# Side-chain swaps in a minibinder against a Xanthobacter DUF6968 protein

The starting design is a 90-residue minibinder that lays two helices across its target, a DUF6968 domain-containing protein from Xanthobacter. Structures and effects on binding alike are computational judgments of a predicted interface, not measurements.

Target sequence: MVILTHTLFIRGESGDTPVEIRLYQPEHLVEDIGESWGCRFEIDWPDETKSMVIHGVDALQALILSMMCVGVHLYVSEYHDDGVLYAPGREGGYGFPVTPNLRDLLVGRDKELF

Starting design: SKLRKEIRRFLLDALEKLSKLIKEANEKKAEEAFQAAFGFHAAVMTYLQYMDPNNLKLVYDGKEYKFKNFEEMKKFINKIVDEIEKLVNQ

Structure prediction before any mutation:
């Protein structure tokens, strides 16, 4: 089940392309083989949908780590590097955290929030 | 820097592979493979969270592994992922 949708845009000459980001409800894995939680995220890049599940020892950890991995994917993307990825109404930043040791990559409002 | 981004891309790809192996091990009820895949996913995730850009090390299964350069780190991670994949498929 999708619990969060967030939309960014890629600037283009013919108009901007939406990039939808979806976070899913953290799910408990089956107990007969151990305890873990998985949190899926999806990023609808123009050429592919990136879909990953990030695991944690509980729902909160899986969710937090999943949000950080979304941020890392955004900041290492070629669209970020080319300066064409943006969030409407904001000058820089995307609204997602990154892992702590990547904080120096944050731009705009992301520097203030995370 | 370009190197730091390359390291991050590699780690994210490794996490994606490990996530698929966790799912496969769960579907096959392969408990040993599941524990290995989840444990190494946790180790890679911990490194990604706390990595010092100038200190290539990984803590896995109570042991600390240090790498001279990114190529050595890549070889180690790929080796462990391959071992886990074999365990899932036996």
């Amino acid at each position: 089940m999708v619990i969060l949708t967030h939309t960014l845009f890629i600037r283009g000459e013919s108009g901007d392309t939406p990039v939808e980001i979806r976070l899913y409800q953290p799910e408990h894995l089956v107990e007969d083989i151990g305890e873990s939680w998985g949190c899926r995220f999806e990023i609808d890049w123009p050429d592919e949908t990136k879909s990953m599940v990030i695991h944690g020892v509980d729902a909160l950890q899986a969710l937090i780590l999943s949000m950080m991995c979304v941020g890392v994917h955004l900041y290492v993307s070629e669209y970020h590097d080319d300066g064409v990825l943006y969030a409407p109404g904001r000058e820089g930043g995307y609204g997602f955290p990154v892992t702590p040791n990547l904080r120096d990559l944050l731009v705009g409002r992301d520097k203030e929030l995370f | 820097s370009k190197l730091r981004k390359e390291i991050r891309r590699f780690l994210l790809d490794a996490l994606e592979k490990l996530s698929k192996l966790i799912k496969e091990a769960n579907e096959k009820k392969a408990e040993e493979a599941f524990q290995a895949a989840f444990g190494f996913h946790a180790a890679v995730m911990t490194y990604l969270q706390y990595m010092d850009p100038n200190n290539l090390k990984l803590v896995y299964d109570g042991k600390e592994y240090k790498f001279k350069n990114f190529e050595e780190m890549k070889k180690f991670i790929n080796k462990i992922v391959d071992e886990i994949e074999k365990l899932v498929n036996q």

The binder's first helix runs from the target's helical face, around V72, V76 and D81, to the strand carrying K50 through H55. Its second helix travels back from the target's I33 loop, past L65 and C69, to the loop at T99 through L102. Each round makes one or more swaps in the parent sequence, meaning the best design so far, and is compared with it.

## The helical face and the flanking loops

What happens with K5R+L15P?

Both positions lie in the binder's first helix. K5 rests on target V76 and forms a salt bridge with D81, while L15 only grazes target M52. The variant ranks lower, and it cannot be placed reliably on the target. Proline tends to break helices and is the likelier culprit, but the two swaps are not tested separately.

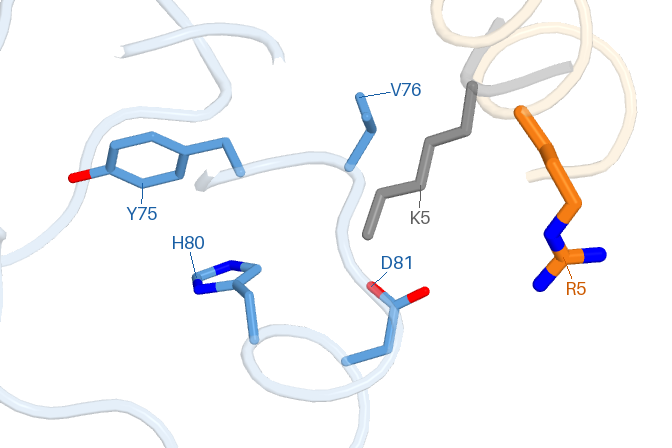
K5R beside target Y75, V76, H80 and D81, with the old side chain gray, the new one orange and target residues blue. Dashes in these pictures mark polar contacts in a single prediction; the text follows the consensus of the predictions, so the two can differ.

How does A25K+L48M fare?

Binder A25, in the first helix, brushes target I33. L48, in the second, leans on target T99 and hydrogen bonds through its backbone to T99 and N101. Predicted binding is weaker. No dependable pose emerges, so contacts cannot show which swap is responsible.

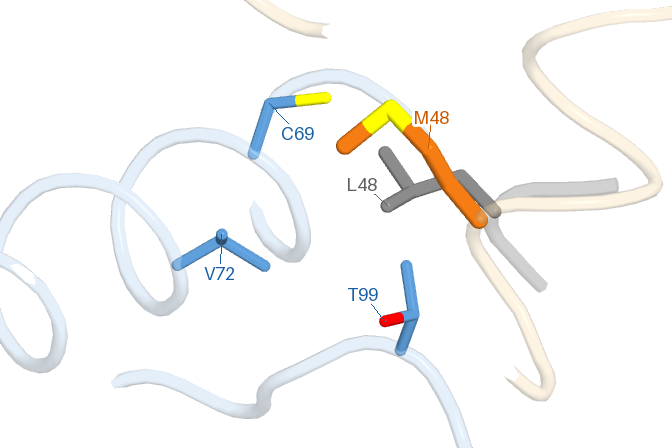
L48M, overlaid on the parent's pose, near target C69, V72 and T99.

What does reversing a charge with K5E do?

Binder K5 pairs with target D81 and lies against V76. With glutamate there, the modelled interface deteriorates and the binder's placement becomes uncertain. An acid facing D81 would plausibly turn an attraction into a repulsion.

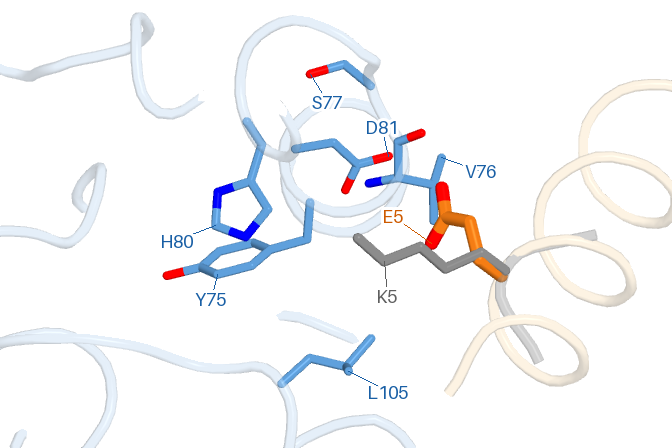
K5E, overlaid on the parent's pose, among target residues including V76, H80 and D81.

What follows from R9Q+Q49K?

In the first helix, binder R9 forms a salt bridge with target D81, covers V76 and hydrogen bonds to its backbone. In the second, Q49 sits against target L65 and P100. The pair ranks lower, with no trustworthy pose. Losing the salt bridge could be the cost, as could bringing a charge up to nonpolar residues.

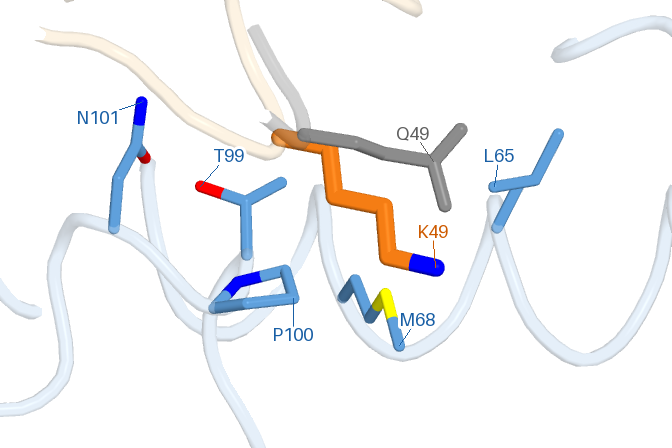
Q49K, overlaid on the parent's pose, near target L65, M68 and T99 through N101.

How does the design respond to A25D?

Binder A25 has only marginal contact with target I33. Predicted affinity is lower after the swap, and no clear docking remains to explain why. Aspartate suits helices less well than alanine, which may contribute.

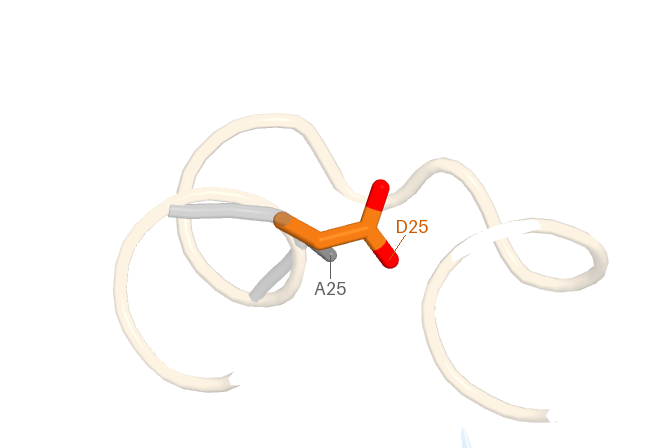
A25D, overlaid on the parent's pose, with no target residue near enough to draw.

## The strands and the I33 loop

What comes of a larger side chain in L15F?

Binder L15 just reaches target M52. The phenylalanine variant ranks lower and has no well-defined position on the target. Together with the earlier variant containing proline, this suggests that leucine suits the binder's own structure here, although the contacts do not settle it.

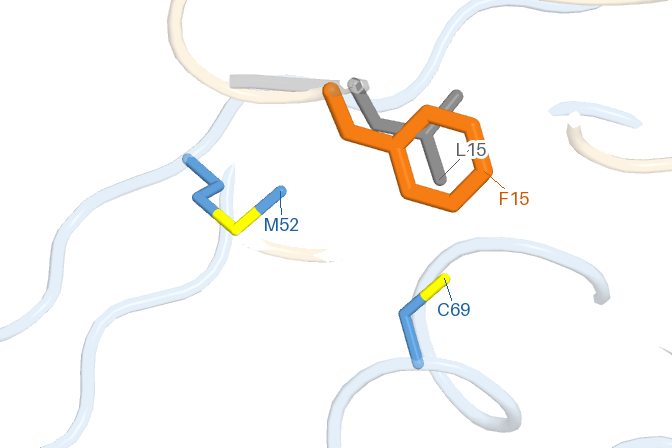
L15F, overlaid on the parent's pose, near target M52 and C69.

What does exchanging rings through H41Y do?

Binder H41, in the second helix, nestles against target I54 and H55 and hydrogen bonds to the backbone of H55. Predicted binding is weaker with tyrosine, and the pose is unresolved. The longer ring probably cannot reproduce the hydrogen bond that a histidine nitrogen makes to the strand.

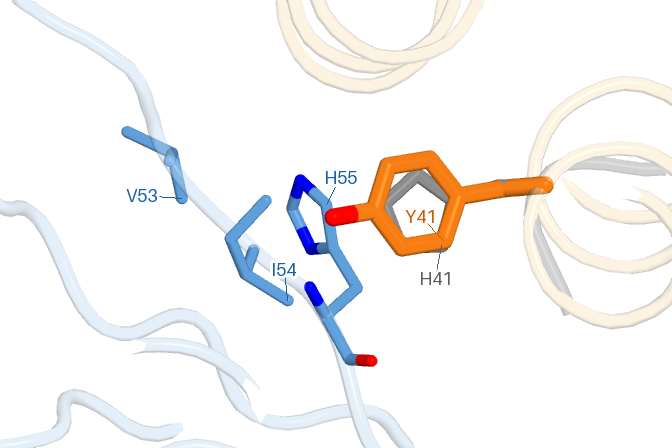
H41Y, overlaid on the parent's pose, beside target V53, I54 and H55.

Where does N26F leave the design?

Binder N26, late in the first helix, makes only glancing contact with target I33. The variant ranks far higher and becomes the parent sequence. F26 lies across target L29, V30 and E31, where its broad ring probably buries strand surface that the small, polar asparagine leaves exposed. Elsewhere, binder R8 gains a hydrogen bond to the backbone of target N101, F38 reaches target V57, and Y50 meets target P100.

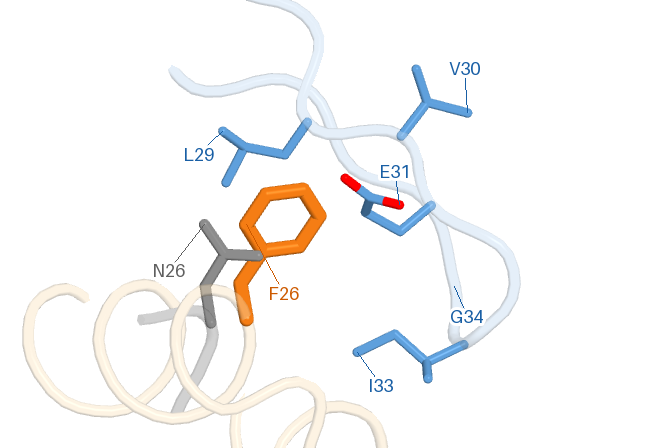
N26F with target L29, V30, E31, I33 and G34.

Does the extra methyl group of S19T matter?

Binder S19, in the first helix, touches target V53 and hydrogen bonds to its backbone and to H55. The modelled interface deteriorates with threonine. T19 keeps the V53 contacts but presses against H55 without the hydrogen bond. Binder R8 also loses its bond to the target N101 backbone, and F38 leaves target V57, so the branched side chain may nudge the binder out of its seat.

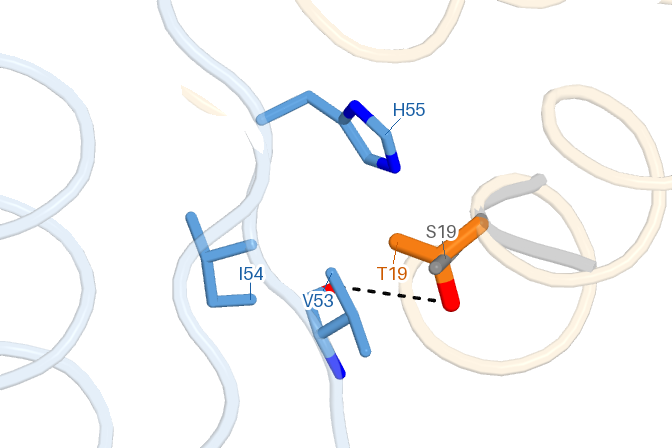
S19T alongside target V53, I54 and H55.

## The loop around N101

What is the effect of L48N+Y50Q?

At the end of the second helix, binder L48 rests on target T99 and bonds through its backbone to N101, while Y50 lies against target P100. Predicted binding is much weaker, and the binder has no reliable placement. Both swaps put polar amides where nonpolar surface meets the loop, and either or both could be to blame.

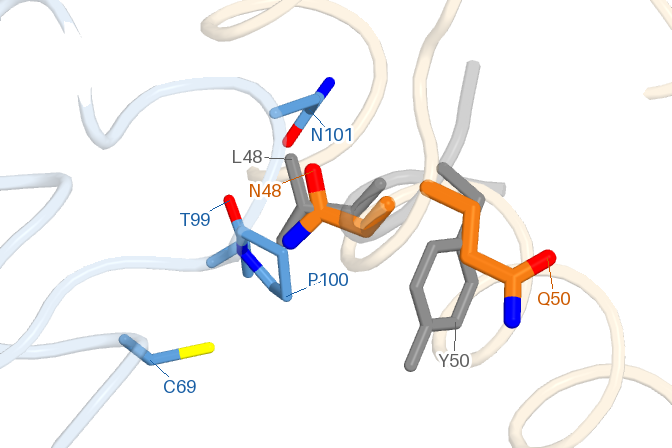
L48N+Y50Q near target C69, T99, P100 and N101.

And what about M51Y?

Binder M51, in the loop after the second helix, scarcely contacts target N101 in this parent sequence. The swap ranks lower. Y51 makes a backbone hydrogen bond to N101, but that needs no particular side chain, and the contacts leave the decline unexplained.

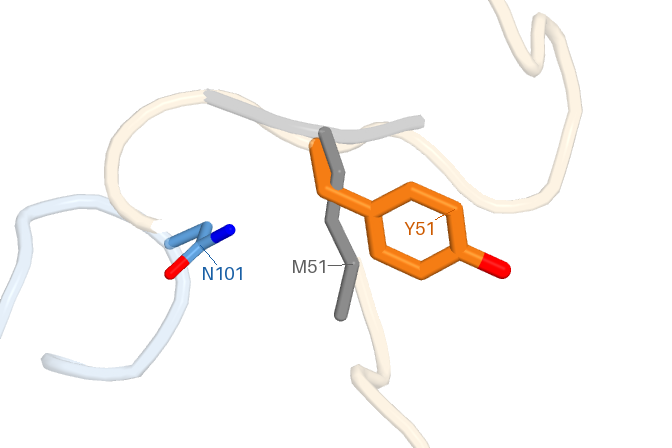
M51Y next to target N101.

## The K50 strand and the patch around S36

What happens when E16L removes a charge?

Binder E16, midway along the first helix, forms a salt bridge with target K50 and lies against M52. Predicted affinity is far lower with leucine. The binder shifts, L16 finds no lasting partner, and binder S19 loses its hydrogen bond to target H55. A polar group here seems to help align the helix with the strand.

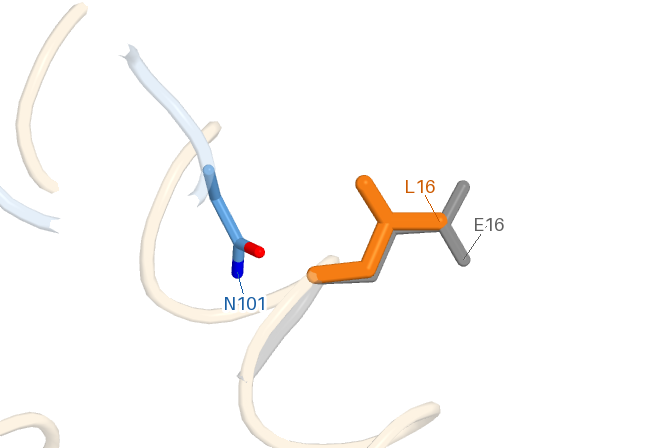
E16L with target N101, the parent binder overlaid on the variant's pose.

How does E16K compare with the parent sequence?

This swap replaces the same glutamate, which contacts target K50 and M52, with a positive residue. It ranks far lower and yields no credible pose. Repulsion between the new lysine and target K50 is a likely reason.

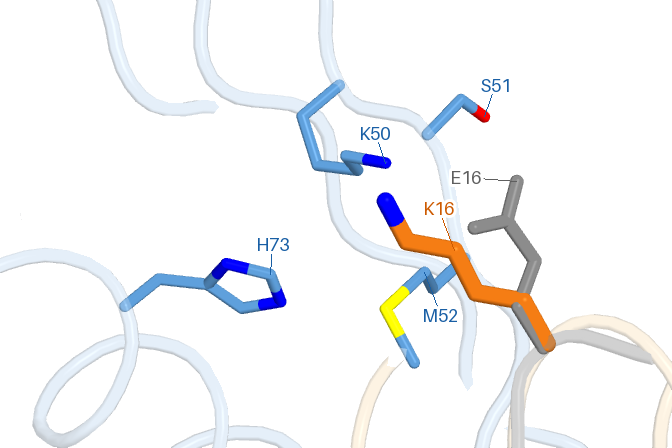
E16K, overlaid on the parent's pose, near target K50, S51, M52 and H73.

What does E16Q+F38K bring?

Alongside E16, the partner of target K50, this round changes binder F38, which spreads from the second helix over target S36, H55, G56 and V57. The modelled interface improves, and both swaps join the parent sequence. Q16 stays on target M52 and hydrogen bonds to K50 and the backbone of S51. K38 touches target S36 and bonds to the backbone of E35, while binder S19 gives up its bond to target H55.

Glutamine apparently supplies a polar match to the strand that leucine and lysine do not, so a negative charge may be dispensable. Neither swap is tested alone, so neither can take the credit.

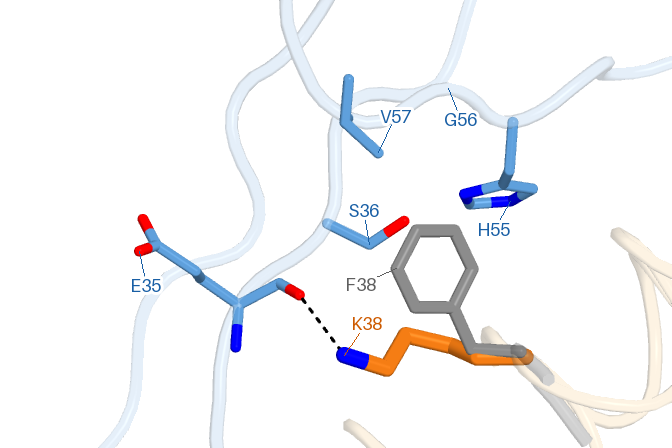
F38K with target E35, S36, H55, G56 and V57.

How does F34N+H41F turn out?

In the second helix, binder F34 covers target I33, G34 and E35, and H41 sits on target I54 and H55, bonding to the latter's backbone. Predicted binding is far weaker, with no settled pose. Phenylalanine cannot make histidine's hydrogen bond, which fits the H41Y result, but losing the ring at binder position 34 could matter as much.

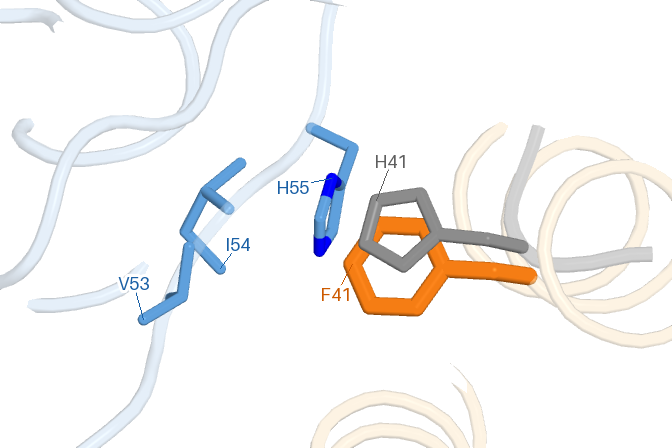
H41F beside target V53, I54 and H55.

## The two ends of the interface

What does Q49P do at the end of the second helix?

Binder Q49 now lies against target T99 and P100, with its backbone hydrogen bonded to N101. The proline variant ranks much lower. P49 keeps those contacts, and binder R4 gains a salt bridge with target D104, but R8 loses its bond to the target N101 backbone and Y50 leaves target P100. Proline may strain the helix end, though the contacts only partly explain so large a drop.

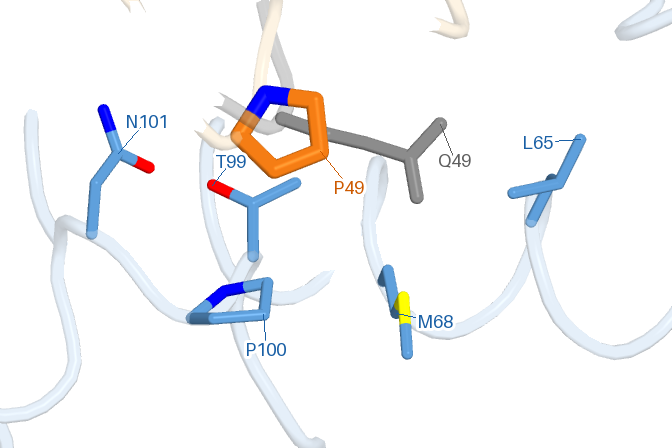
Q49P near target L65, M68, T99, P100 and N101.

What results from trading a charge for a ring in R8F?

Binder R8, in the first helix, stretches over target V72, V76 and L102 and hydrogen bonds to N101. Predicted affinity is higher with phenylalanine, and the swap is carried forward. F8 fits against the same residues without the hydrogen bonds, which suggests that this largely nonpolar patch prefers a ring to a charged group. Binder R4 also gains a salt bridge with target D104, while Q16 loses its bond to target K50.

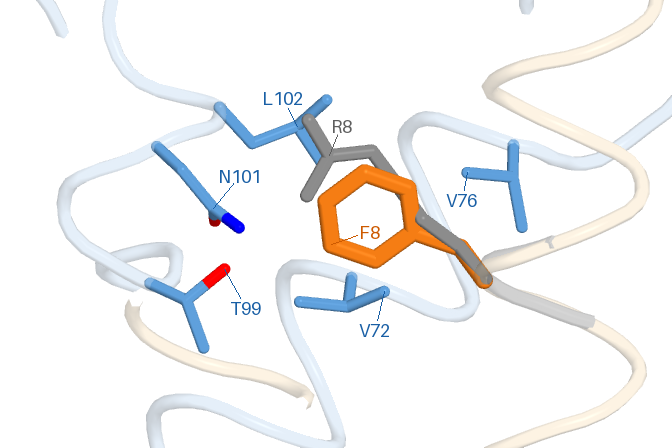
R8F among target V72, V76, T99, N101 and L102.

How does the smaller side chain of L48T fare?

Binder L48 leans on target T99 and bonds through its backbone to N101. The ranking is essentially unchanged, so the parent sequence keeps leucine. T48 retains the backbone bond but not the T99 contact, and binder R4 picks up target L102. Leucine's packing therefore appears replaceable, though this does not reveal which swaps hurt in the earlier pairs involving this position.

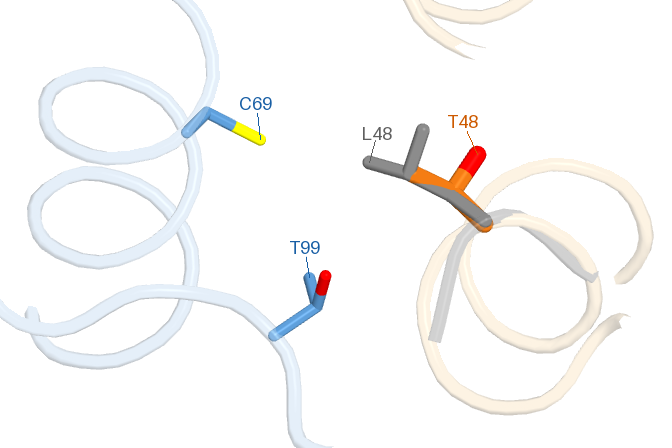
L48T near target C69 and T99.

What difference does F26L make?

Binder F26 covers target L29, V30 and E31. Predicted binding is about the same with leucine, and phenylalanine stays. L26 contacts target L29, E31 and I33. Binder S19 regains its bond to target H55, while Q35 loses its bond to the target I33 backbone and K38 comes off target S36. A sizeable nonpolar side chain seems to serve here, aromatic or not.

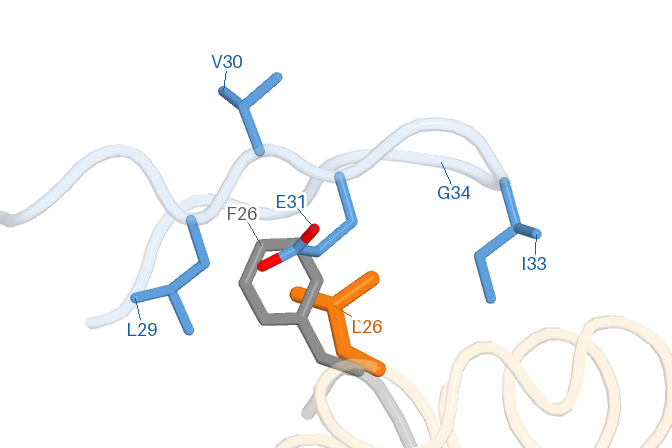
F26L with target L29, V30, E31, I33 and G34.

## The interface as a whole

The best design overall carries R8F+E16Q+N26F+F38K. It ranks far higher than the starting design, and its interface is predicted with confidence.

Final design: SKLRKEIFRFLLDALQKLSKLIKEAFEKKAEEAFQAAKGFHAAVMTYLQYMDPNNLKLVYDGKEYKFKNFEEMKKFINKIVDEIEKLVNQ

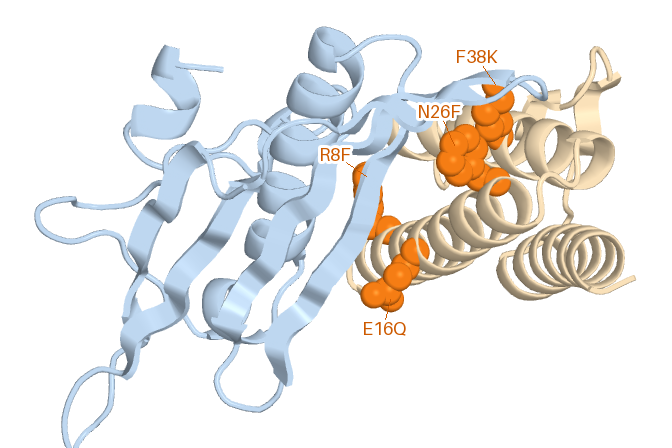
The final complex, with the target pale blue, the binder pale orange and the side chains of R8F+E16Q+N26F+F38K as orange spheres.

What does this target want from a binder?

The predictions favor nonpolar anchors toward both ends of the binder's first helix: phenylalanine at position 8, against target V72, V76 and L102, and phenylalanine or leucine at 26, against the strand around target L29. Binder L12 and M45 cover the target's helical face near C69, although no round tests them.

Along the target's K50 to H55 strand, the predictions favor polar side chains that can reach its backbone: glutamine at binder position 16, serine at 19 and histidine at 41. The support for glutamine comes only in combination with lysine at 38, which bonds to the backbone of target E35. The best design also keeps K5 and R9 facing target D81, F34 on the target's I33 loop and Y50 on target P100, though of these only K5 is changed alone. Binder position 48 accepts either leucine or threonine.

The predictions argue against an acid at binder position 5, leucine or lysine at 16, and proline in the helices. They also disfavor added bulk at 15, 19, 25, 41 and 51 in the forms tried, so a position that hardly meets the target is not necessarily free to change.